# Designing a minibinder against a Granulicella DinB family protein

A tryptophan, flanked by prolines in a loop, is the most distinctive residue of this site on a DinB family protein from Granulicella. Nearby lie helices bearing histidines and other aromatic residues, and a polar stretch of strand and loop. The binder is a helical protein of 71 residues. All structures here are computer models, and all binding outcomes are predictions drawn from them.

Target sequence: MASPQQQIRFEYWANSQSLEAIVATSHDLPEALSLVAHIVSISRFWAARVEGTAERLAPWPTLTASELEAELRQLRDRWLSLSNGTAMDAQVRYESSDGENRSSLFSEVLQEVFLHGAHHRGQIALVLRMKGFEPPRSTDFIPALRTKAL

Starting binder sequence: MTVFERIIKENKKLFEKNGERVFEDFAQKRAGKYGISLEEALKSVGNSVASLTEEIQEEFYQFLLEYKNYV

The predicted pose of the binder on its target:
């Protein structure tokens, strides 16, 4: 099974590829850009829960491509730090929006972040194709490993 | 049950906890999605479920299904 650190590096490489594809169009693509911002916001939301903070984040923030590039680098480093300090079976405790106290394994939180990111990267690729632009180059995990991009 | 009634019934605690911020966050999503200014999005969304057209209520319902996981 791929290490959590390798999966974290893949996740942020794939998100960066998606952002680069948007920037490469040299066009204003607010829908695609807002999807990257959403990936960033939800990732930050879960990272805060792992850290034991209950900070509310705007799920669909308005951010520039430059701000998103910085956020993605910071999130990569933040998740790498968390994964080195947190056991895969550690309980992440939080209050859900209905007021219920819930917990999830750290491994389940990582999987949520990775699946959520992949879902929205698919949407970014679709938005680009529907507007007549090149989608992100392949972000498949196995090929990325072969290129030492991770 | 109408979309309006489902929104109200299923999200009472969310609205109590977050107030007008829910509508502001929805407007931000719409501004990005439709490439309109935040000012335009805020005007179309307003600050209550009743201010939404039926079409926008359906969109809002779907937004809330994900949104309640984060706030």
């Amino acid at each position: 099974m791929a290490s959590p650190q390798q999966q974290i590096r893949f996740e942020y490489w794939a998100n960066s590829q998606s952002l680069e594809a948007i920037v490469a169009t040299s066009h204003d693509l607010p829908e695609a850009l807002s999807l990257v911002a959403h990936i960033v916001s939800i990732s930050r939301f879960w990272a805060a829960r792992v850290e034991g903070t209950a900070e509310r984040l705007a799920p669909w923030p308005t951010l520039t491509a430059s701000e998103l590039e910085a956020e993605l680098r910071q999130l990569r480093d933040r998740w790498l730090s968390l994964s080195n300090g947190t056991a895969m079976d550690a309980q992440v405790r939080y209050e859900s929006s209905d007021g219920e106290n819930r917990s999830s394994l750290f491994s389940e939180v990582l999987q949520e972040v990775f699946l959520h990111g992949a879902h929205h990267r698919g949407q970014i690729a679709l938005v680009l194709r529907m507007k007549g632009f090149e989608p992100p180059r392949s972000t498949d995990f196995i090929p990325a490993l072969r290129t030492k991009a991770l | 049950m109408t979309v309006f009634e489902r929104i109200i019934k299923e999200n009472k605690k969310l609205f109590e906890k977050n107030g007008e911020r829910v509508f502001e966050d929805f407007a931000q999503k719409r501004a990005g999605k439709y490439g309109i200014s935040l000012e335009e999005a805020l005007k179309s969304v307003g600050n209550s479920v009743a201010s939404l057209t039926e079409e926008i209520q359906e969109e809002f319902y779907q937004f809330l299904l994900e949104y309640k996981n984060y706030v």

Each step makes one or more substitutions in the best design so far and is compared with it.

## Step 1: Glu66 to Gln

Binder Glu66, in helix 4, hydrogen bonds to target His38 and His116. Is binding preserved with Gln here?

Preserved and improved, the model predicts. Gln66 rests against target Trp60 instead, while binder Tyr70 gains contact with target His38 and loses Phe45. A neutral amide may sit more comfortably beside the tryptophan than a charge would. Gln66 is carried forward.

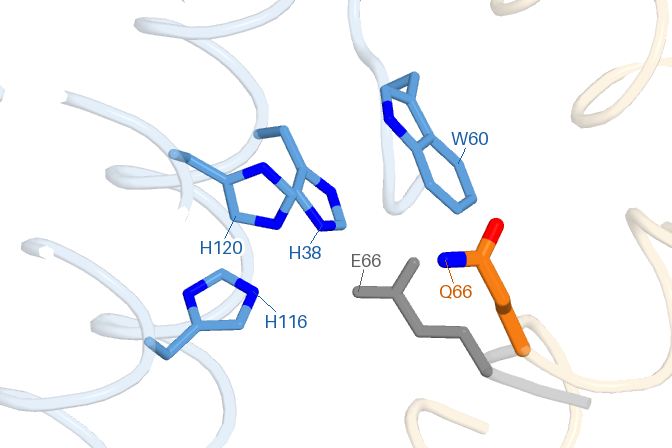
Glu66 to Gln near target His38, Trp60, His116 and His120, with the old side chain gray, the new one orange and target residues blue. These views use one predicted model apiece and draw its polar contacts as dashes; the text counts only contacts that most of the models share.

## Step 2: Leu14 to Ile and Val71 to Pro

Binder Leu14, in helix 1, has no lasting target contact, and the terminal Val71 only grazes target Phe45, Arg49, Ser96 and Ser97. Does this pair of substitutions weaken binding?

Yes, predicted binding is far weaker. The variant has no reliable modeled pose, so contacts cannot tell us why. Both substitutions are dropped.

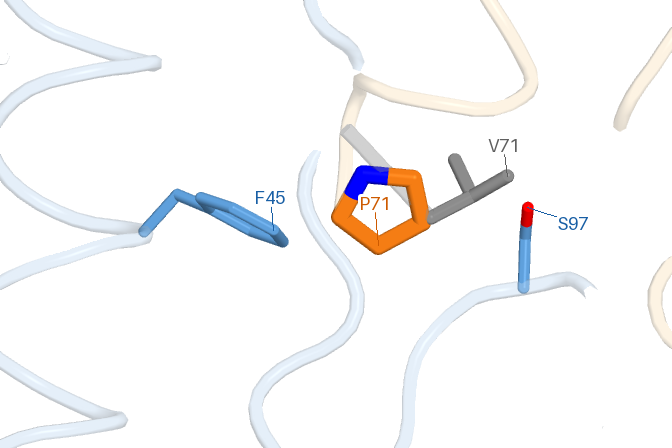
Val71 to Pro near target Phe45 and Ser97, with the variant overlaid on the earlier pose.

## Step 3: Leu14 to Ile

Binder Leu14 makes no consistent contact with the target. Is Ile alone bad news?

Yes, predicted binding suffers, although Ile14 reaches target Ser97 and Asp98. Elsewhere, binder Asn18 and Gln28 lose hydrogen bonds to target Arg56 and Thr62. Ile branches close to the backbone and suits helices less well than Leu, which may shift helix 1. Leu14 stays.

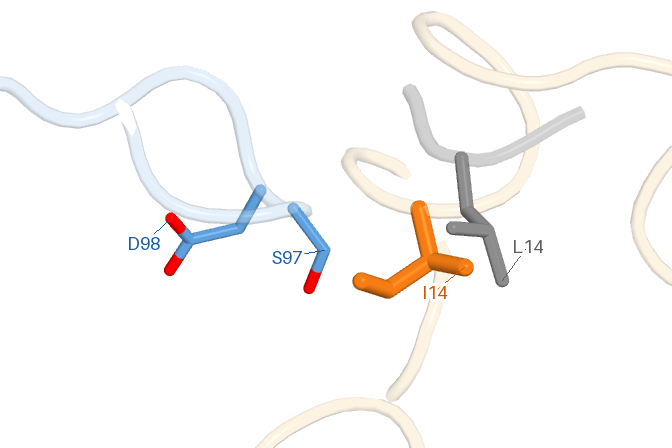
Leu14 to Ile beside target Ser97 and Asp98.

## Step 4: Lys29 to Tyr

Binder Lys29, in helix 2, lies against target Trp60. Does Tyr improve the fit?

No, computed binding is about the same. Tyr29 also lies against Trp60, while binder Gln28 loses its hydrogen bond to the backbone of target Thr62. The ring apparently does much the same job as lysine's hydrocarbon stem. Lys29 remains for now.

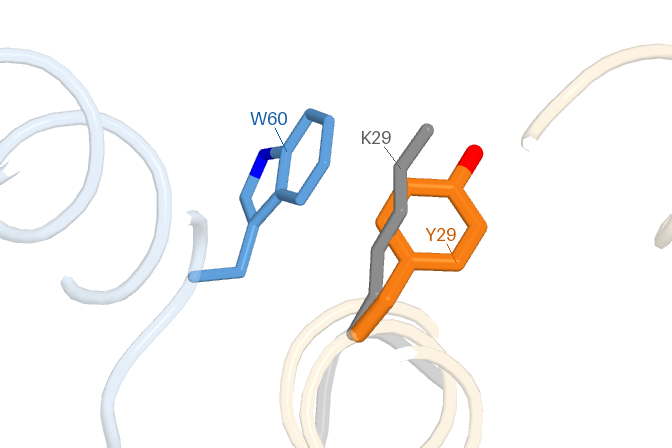
Lys29 to Tyr beside target Trp60.

## Step 5: Val71 to Pro

Binder Val71 brushes target Phe45, Arg49, Ser96 and Ser97. Would Pro alone make the binder bind any differently?

Yes, more weakly in the model. Pro71 meets target Phe45 and Trp46, and its backbone hydrogen bonds to Arg49, but binder Phe63 and Tyr70 lose contact with target Trp60. The rigid ring may pull helix 4 out of place. Val71 stays.

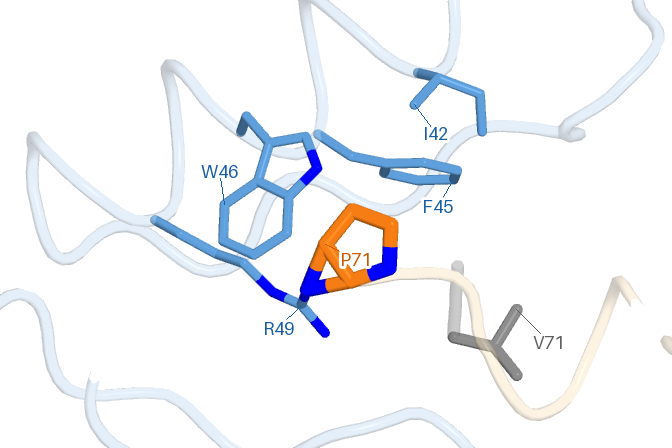
Val71 to Pro near target Ile42, Phe45, Trp46 and Arg49, with the old binder overlaid on the new pose.

## Step 6: Arg21 to Phe and Lys29 to Tyr

Binder Arg21, in helix 2, presses against target Arg56, bringing two positive charges together, while binder Lys29 touches target Trp60. Does binding survive both substitutions?

It survives and is predicted to improve. Phe21 and Tyr29 keep the same partners, though binder Asn18 loses its hydrogen bond to Arg56. Phe removes the repulsion and offers the arginine an aromatic face. Since Tyr29 alone changed little, this is the likelier source of the gain, but Phe21 is not tested alone. Both are carried forward.

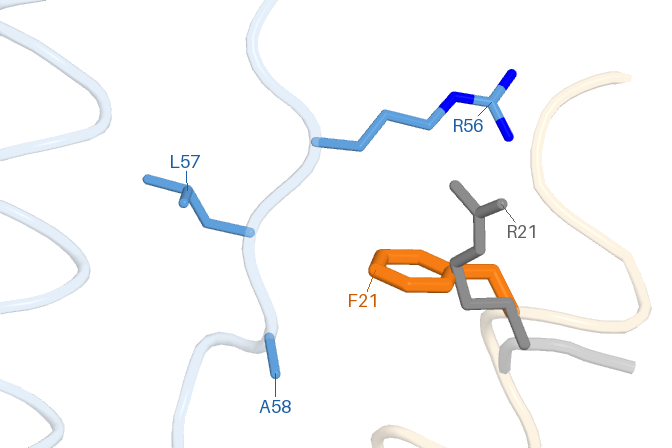
Arg21 to Phe near target Arg56, Leu57 and Ala58.

## Step 7: Leu14 to Ile

In the updated design, binder Leu14 just reaches target Ser97. Does Ile make a weaker binder here?

Yes, a weaker one is predicted. Ile14 sits more closely against Ser97, but binder Gln66 loses target Trp60. A small shift in the binder's seating may outweigh the local gain. Leu14 stays.

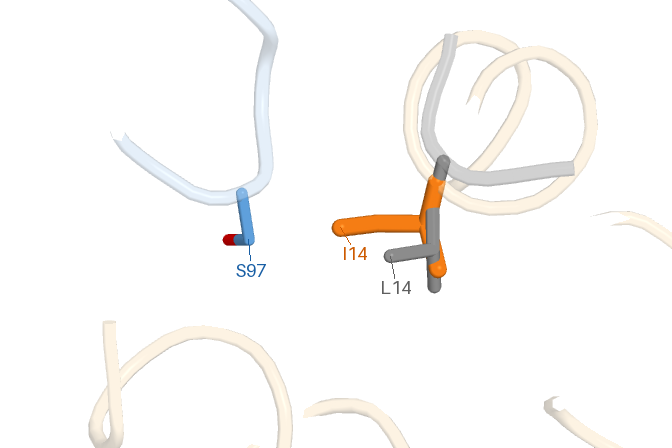
Leu14 to Ile beside target Ser97.

## Step 8: Asp25 to Thr

Binder Asp25, in helix 2, nestles against target Ala58 and Pro59. Does Thr spell trouble?

Yes, predicted binding falls sharply. Thr25 keeps only Pro59. Binder Phe63 and Gln66 lose target Trp60, and binder Tyr67 loses Pro59, despite new contacts from helix 1. A branched side chain may fit this loop poorly. Thr also lacks the charge that pairs Asp25 with target Arg56 in the starting model. Asp25 stays.

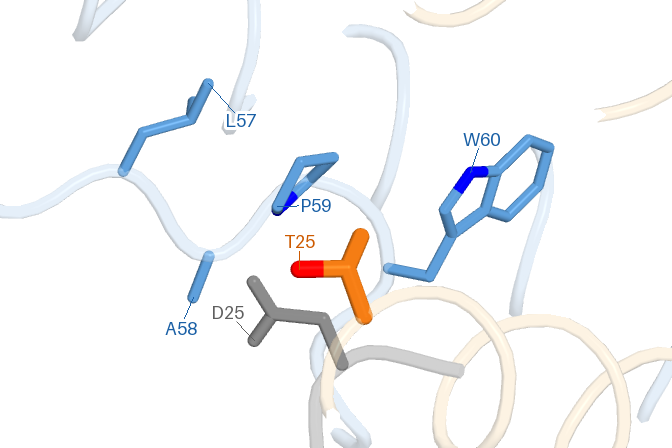
Asp25 to Thr near target Leu57, Ala58, Pro59 and Trp60.

## Step 9: Val71 to Pro

Binder Val71 still only skims target Phe45, Arg49, Ser96 and Ser97. Does Pro improve the fit now that Phe21 and Tyr29 are present?

No, modeled binding is much worse. The Pro71 backbone hydrogen bonds to target Arg49, while binder Phe63 and Gln66 lose target Trp60. Again, a constrained terminus seems to disturb helix 4. The substitution is dropped.

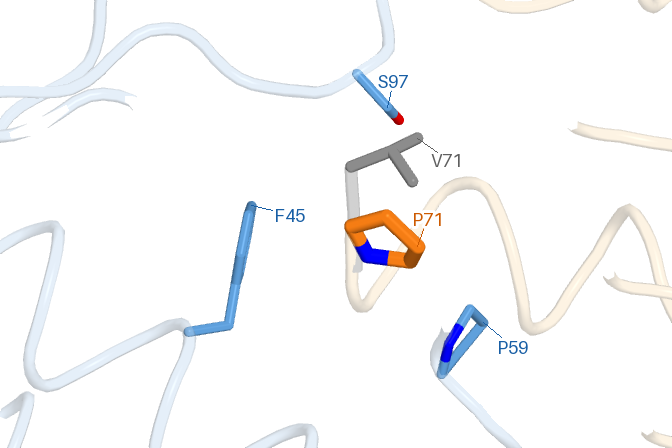
Val71 to Pro near target Phe45, Pro59 and Ser97.

## Step 10: Leu14 to Ile and Lys68 to Arg

Binder Leu14 grazes target Ser97, and binder Lys68, in helix 4, hydrogen bonds to that serine through its backbone. Would this pair change binding?

No, the prediction is essentially the same. Ile14 leans on Ser97, and Arg68 keeps both the backbone bond and the positive charge. Arg may offset the cost of Ile, though the contacts do not show how. Neither is adopted.

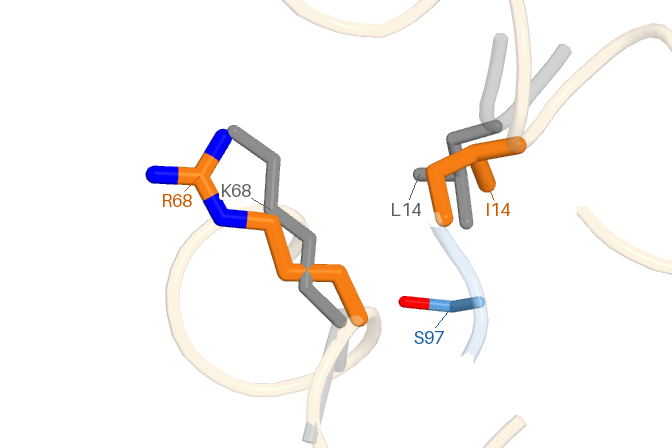
Lys68 to Arg and Leu14 to Ile near target Ser97.

## Step 11: Val71 to Ser

Binder Val71 lightly touches target Phe45, Arg49, Ser96 and Ser97. Is binding preserved with the small, polar Ser?

No, it is predicted to be greatly reduced. Yet Ser71 touches target Phe45, hydrogen bonds to Ser97 through side chain and backbone, and bonds to Arg49 through its backbone. These added contacts leave the decline unexplained. Val71 stays.

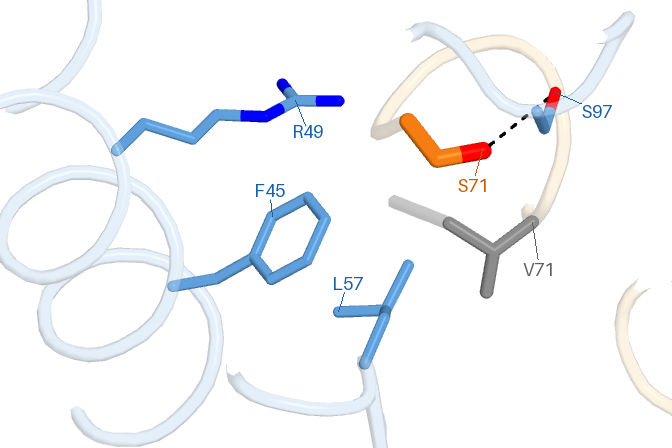
Val71 to Ser near target Phe45, Arg49, Leu57 and Ser97.

## Step 12: Leu14 to Ile and Val71 to Pro

Binder Leu14 and Val71 both brush target Ser97, and Val71 also skims Phe45, Arg49 and Ser96. Does the pair weaken the current design?

Yes, computed binding is weaker. Ile14 still only brushes Ser97, while Pro71 meets target Trp46 and makes backbone hydrogen bonds to Arg49 and Ser97. Binder Tyr70 gains a hydrogen bond to target Trp60, but binder Phe63 and Gln66 lose that residue. Each substitution is unfavorable alone, so both may contribute. Neither is kept.

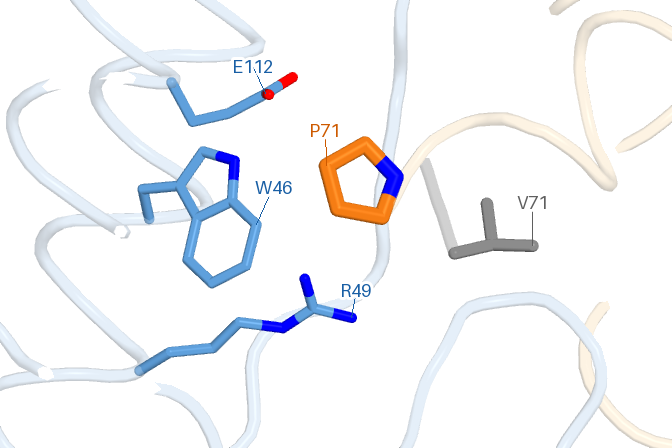
Val71 to Pro near target Trp46, Arg49 and Glu112, with the old binder overlaid on the new pose.

## Step 13: Tyr29 to Met

Binder Tyr29 rests on target Trp60. Is Met bad news there?

Yes, predicted binding suffers badly. Met29 still touches Trp60, so the contacts offer no explanation. Aromaticity alone is an unlikely answer, since Lys served about as well as Tyr earlier. Both have polar tips that Met lacks, which might matter. Tyr29 stays.

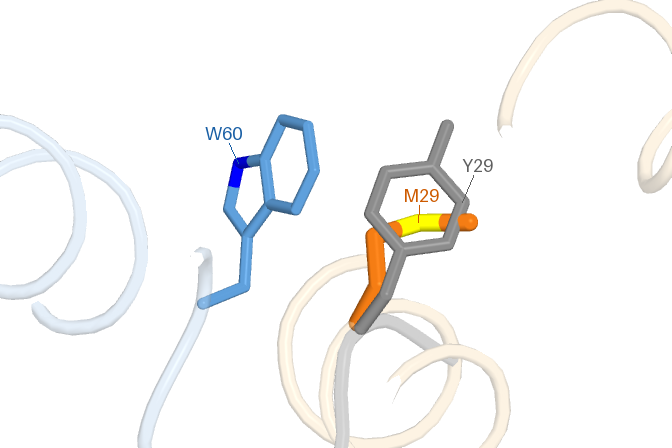
Tyr29 to Met beside target Trp60.

## Step 14: Leu14 to Ile and Gln66 to Glu

Binder Leu14 has a glancing contact with target Ser97, and binder Gln66 lies against target Trp60. Do these substitutions make a better match?

No, binding worsens in the prediction. Ile14 hardly touches Ser97, Glu66 finds no stable partner, and binder Phe63 also loses Trp60. This fits a preference for neutral Gln, but Ile14 alone is also unfavorable, so the cause cannot be assigned. Both are dropped.

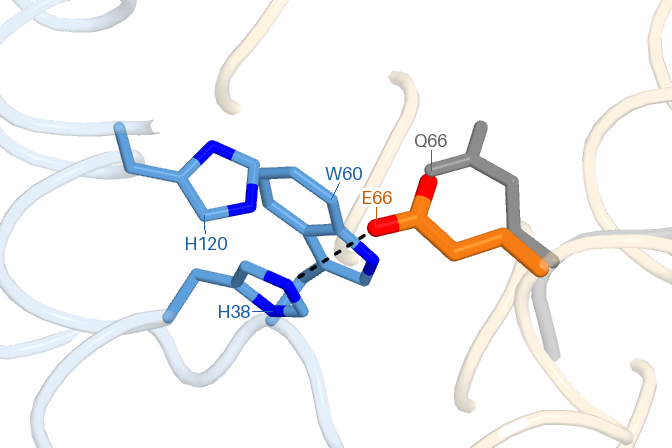
Gln66 to Glu near target His38, Trp60 and His120.

## Step 15: Val71 to Asp

Binder Val71 remains in faint contact with target Phe45, Arg49, Ser96 and Ser97. Would Asp bind any differently?

Yes, far more strongly, the model predicts. Asp71 lies against target Ser96, hydrogen bonds to the backbone and side chain of Ser97, and uses its own backbone to bond to Tyr94. Binder Asn18 regains target Arg56, and binder Phe63 moves from target Trp60 to Pro59. Binder Gln66 no longer packs against Trp60, and binder Lys68 loses its bond to Ser97.

The carboxylate may anchor the terminus well enough to outweigh the nearby negative charge of target Asp98. Ser71 also bonded to Ser97, so the particular geometry probably matters more than polarity alone. Asp71 is carried forward.

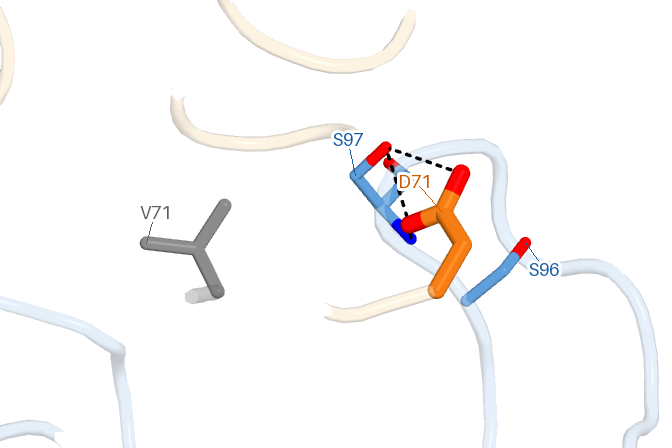
Val71 to Asp beside target Ser96 and Ser97, with the old binder overlaid on the new pose.

## Step 16: Lys68 to Tyr

Binder Lys68 now forms a salt bridge with target Asp98. Is binding preserved with Tyr?

No, predicted binding is much reduced. Tyr68 settles against target Ser97, and the salt bridge disappears. The positive charge probably helps balance Asp98 and the binder's own Asp71, consistent with Arg being tolerated earlier. Lys68 stays.

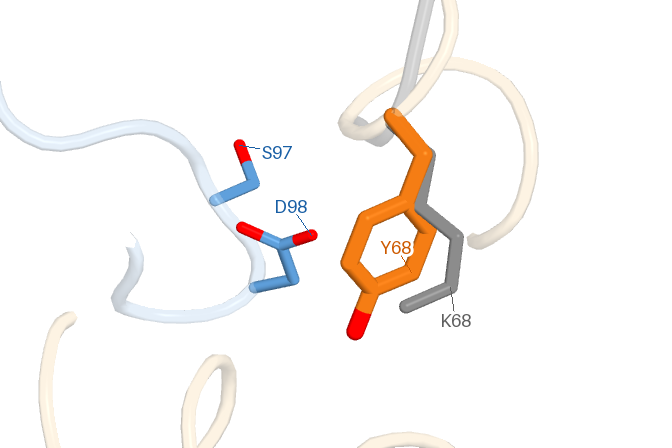
Lys68 to Tyr beside target Ser97 and Asp98.

## The resulting design

The best design overall comes from step 15 and carries Phe21, Tyr29, Gln66 and Asp71. It is predicted to bind far better than the starting binder, with a confidently modeled interface.

Final binder sequence: MTVFERIIKENKKLFEKNGEFVFEDFAQYRAGKYGISLEEALKSVGNSVASLTEEIQEEFYQFLLQYKNYD

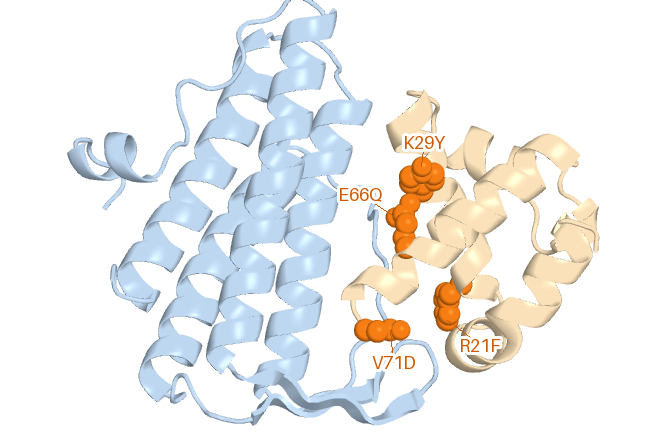
The whole final complex, with the target pale blue, the binder pale orange and side chains that differ from the start as orange spheres.

## What this target wants from a binder

Along the target loop from Arg56 to Trp60, the predictions favor binder Phe21 against Arg56, Asp25 pairing with that arginine, and Tyr29 on Trp60, where Lys also serves. From helix 4, binder Phe63 and Tyr67 cover target Pro59, and neutral Gln66 hydrogen bonds to Trp60. Binder Tyr70, never varied, bonds to target His38 and His116 and packs against Ile42, Phe45 and Leu57.

At the polar stretch from target Tyr94 to Asp98, the predictions favor Asp at binder position 71 and a positive side chain at 68. They disfavor Thr25, Met29, Tyr68, Pro or Ser at 71, and usually Ile14. Several of those add contacts yet are predicted to bind worse, so judge each substitution by its effect on the whole interface.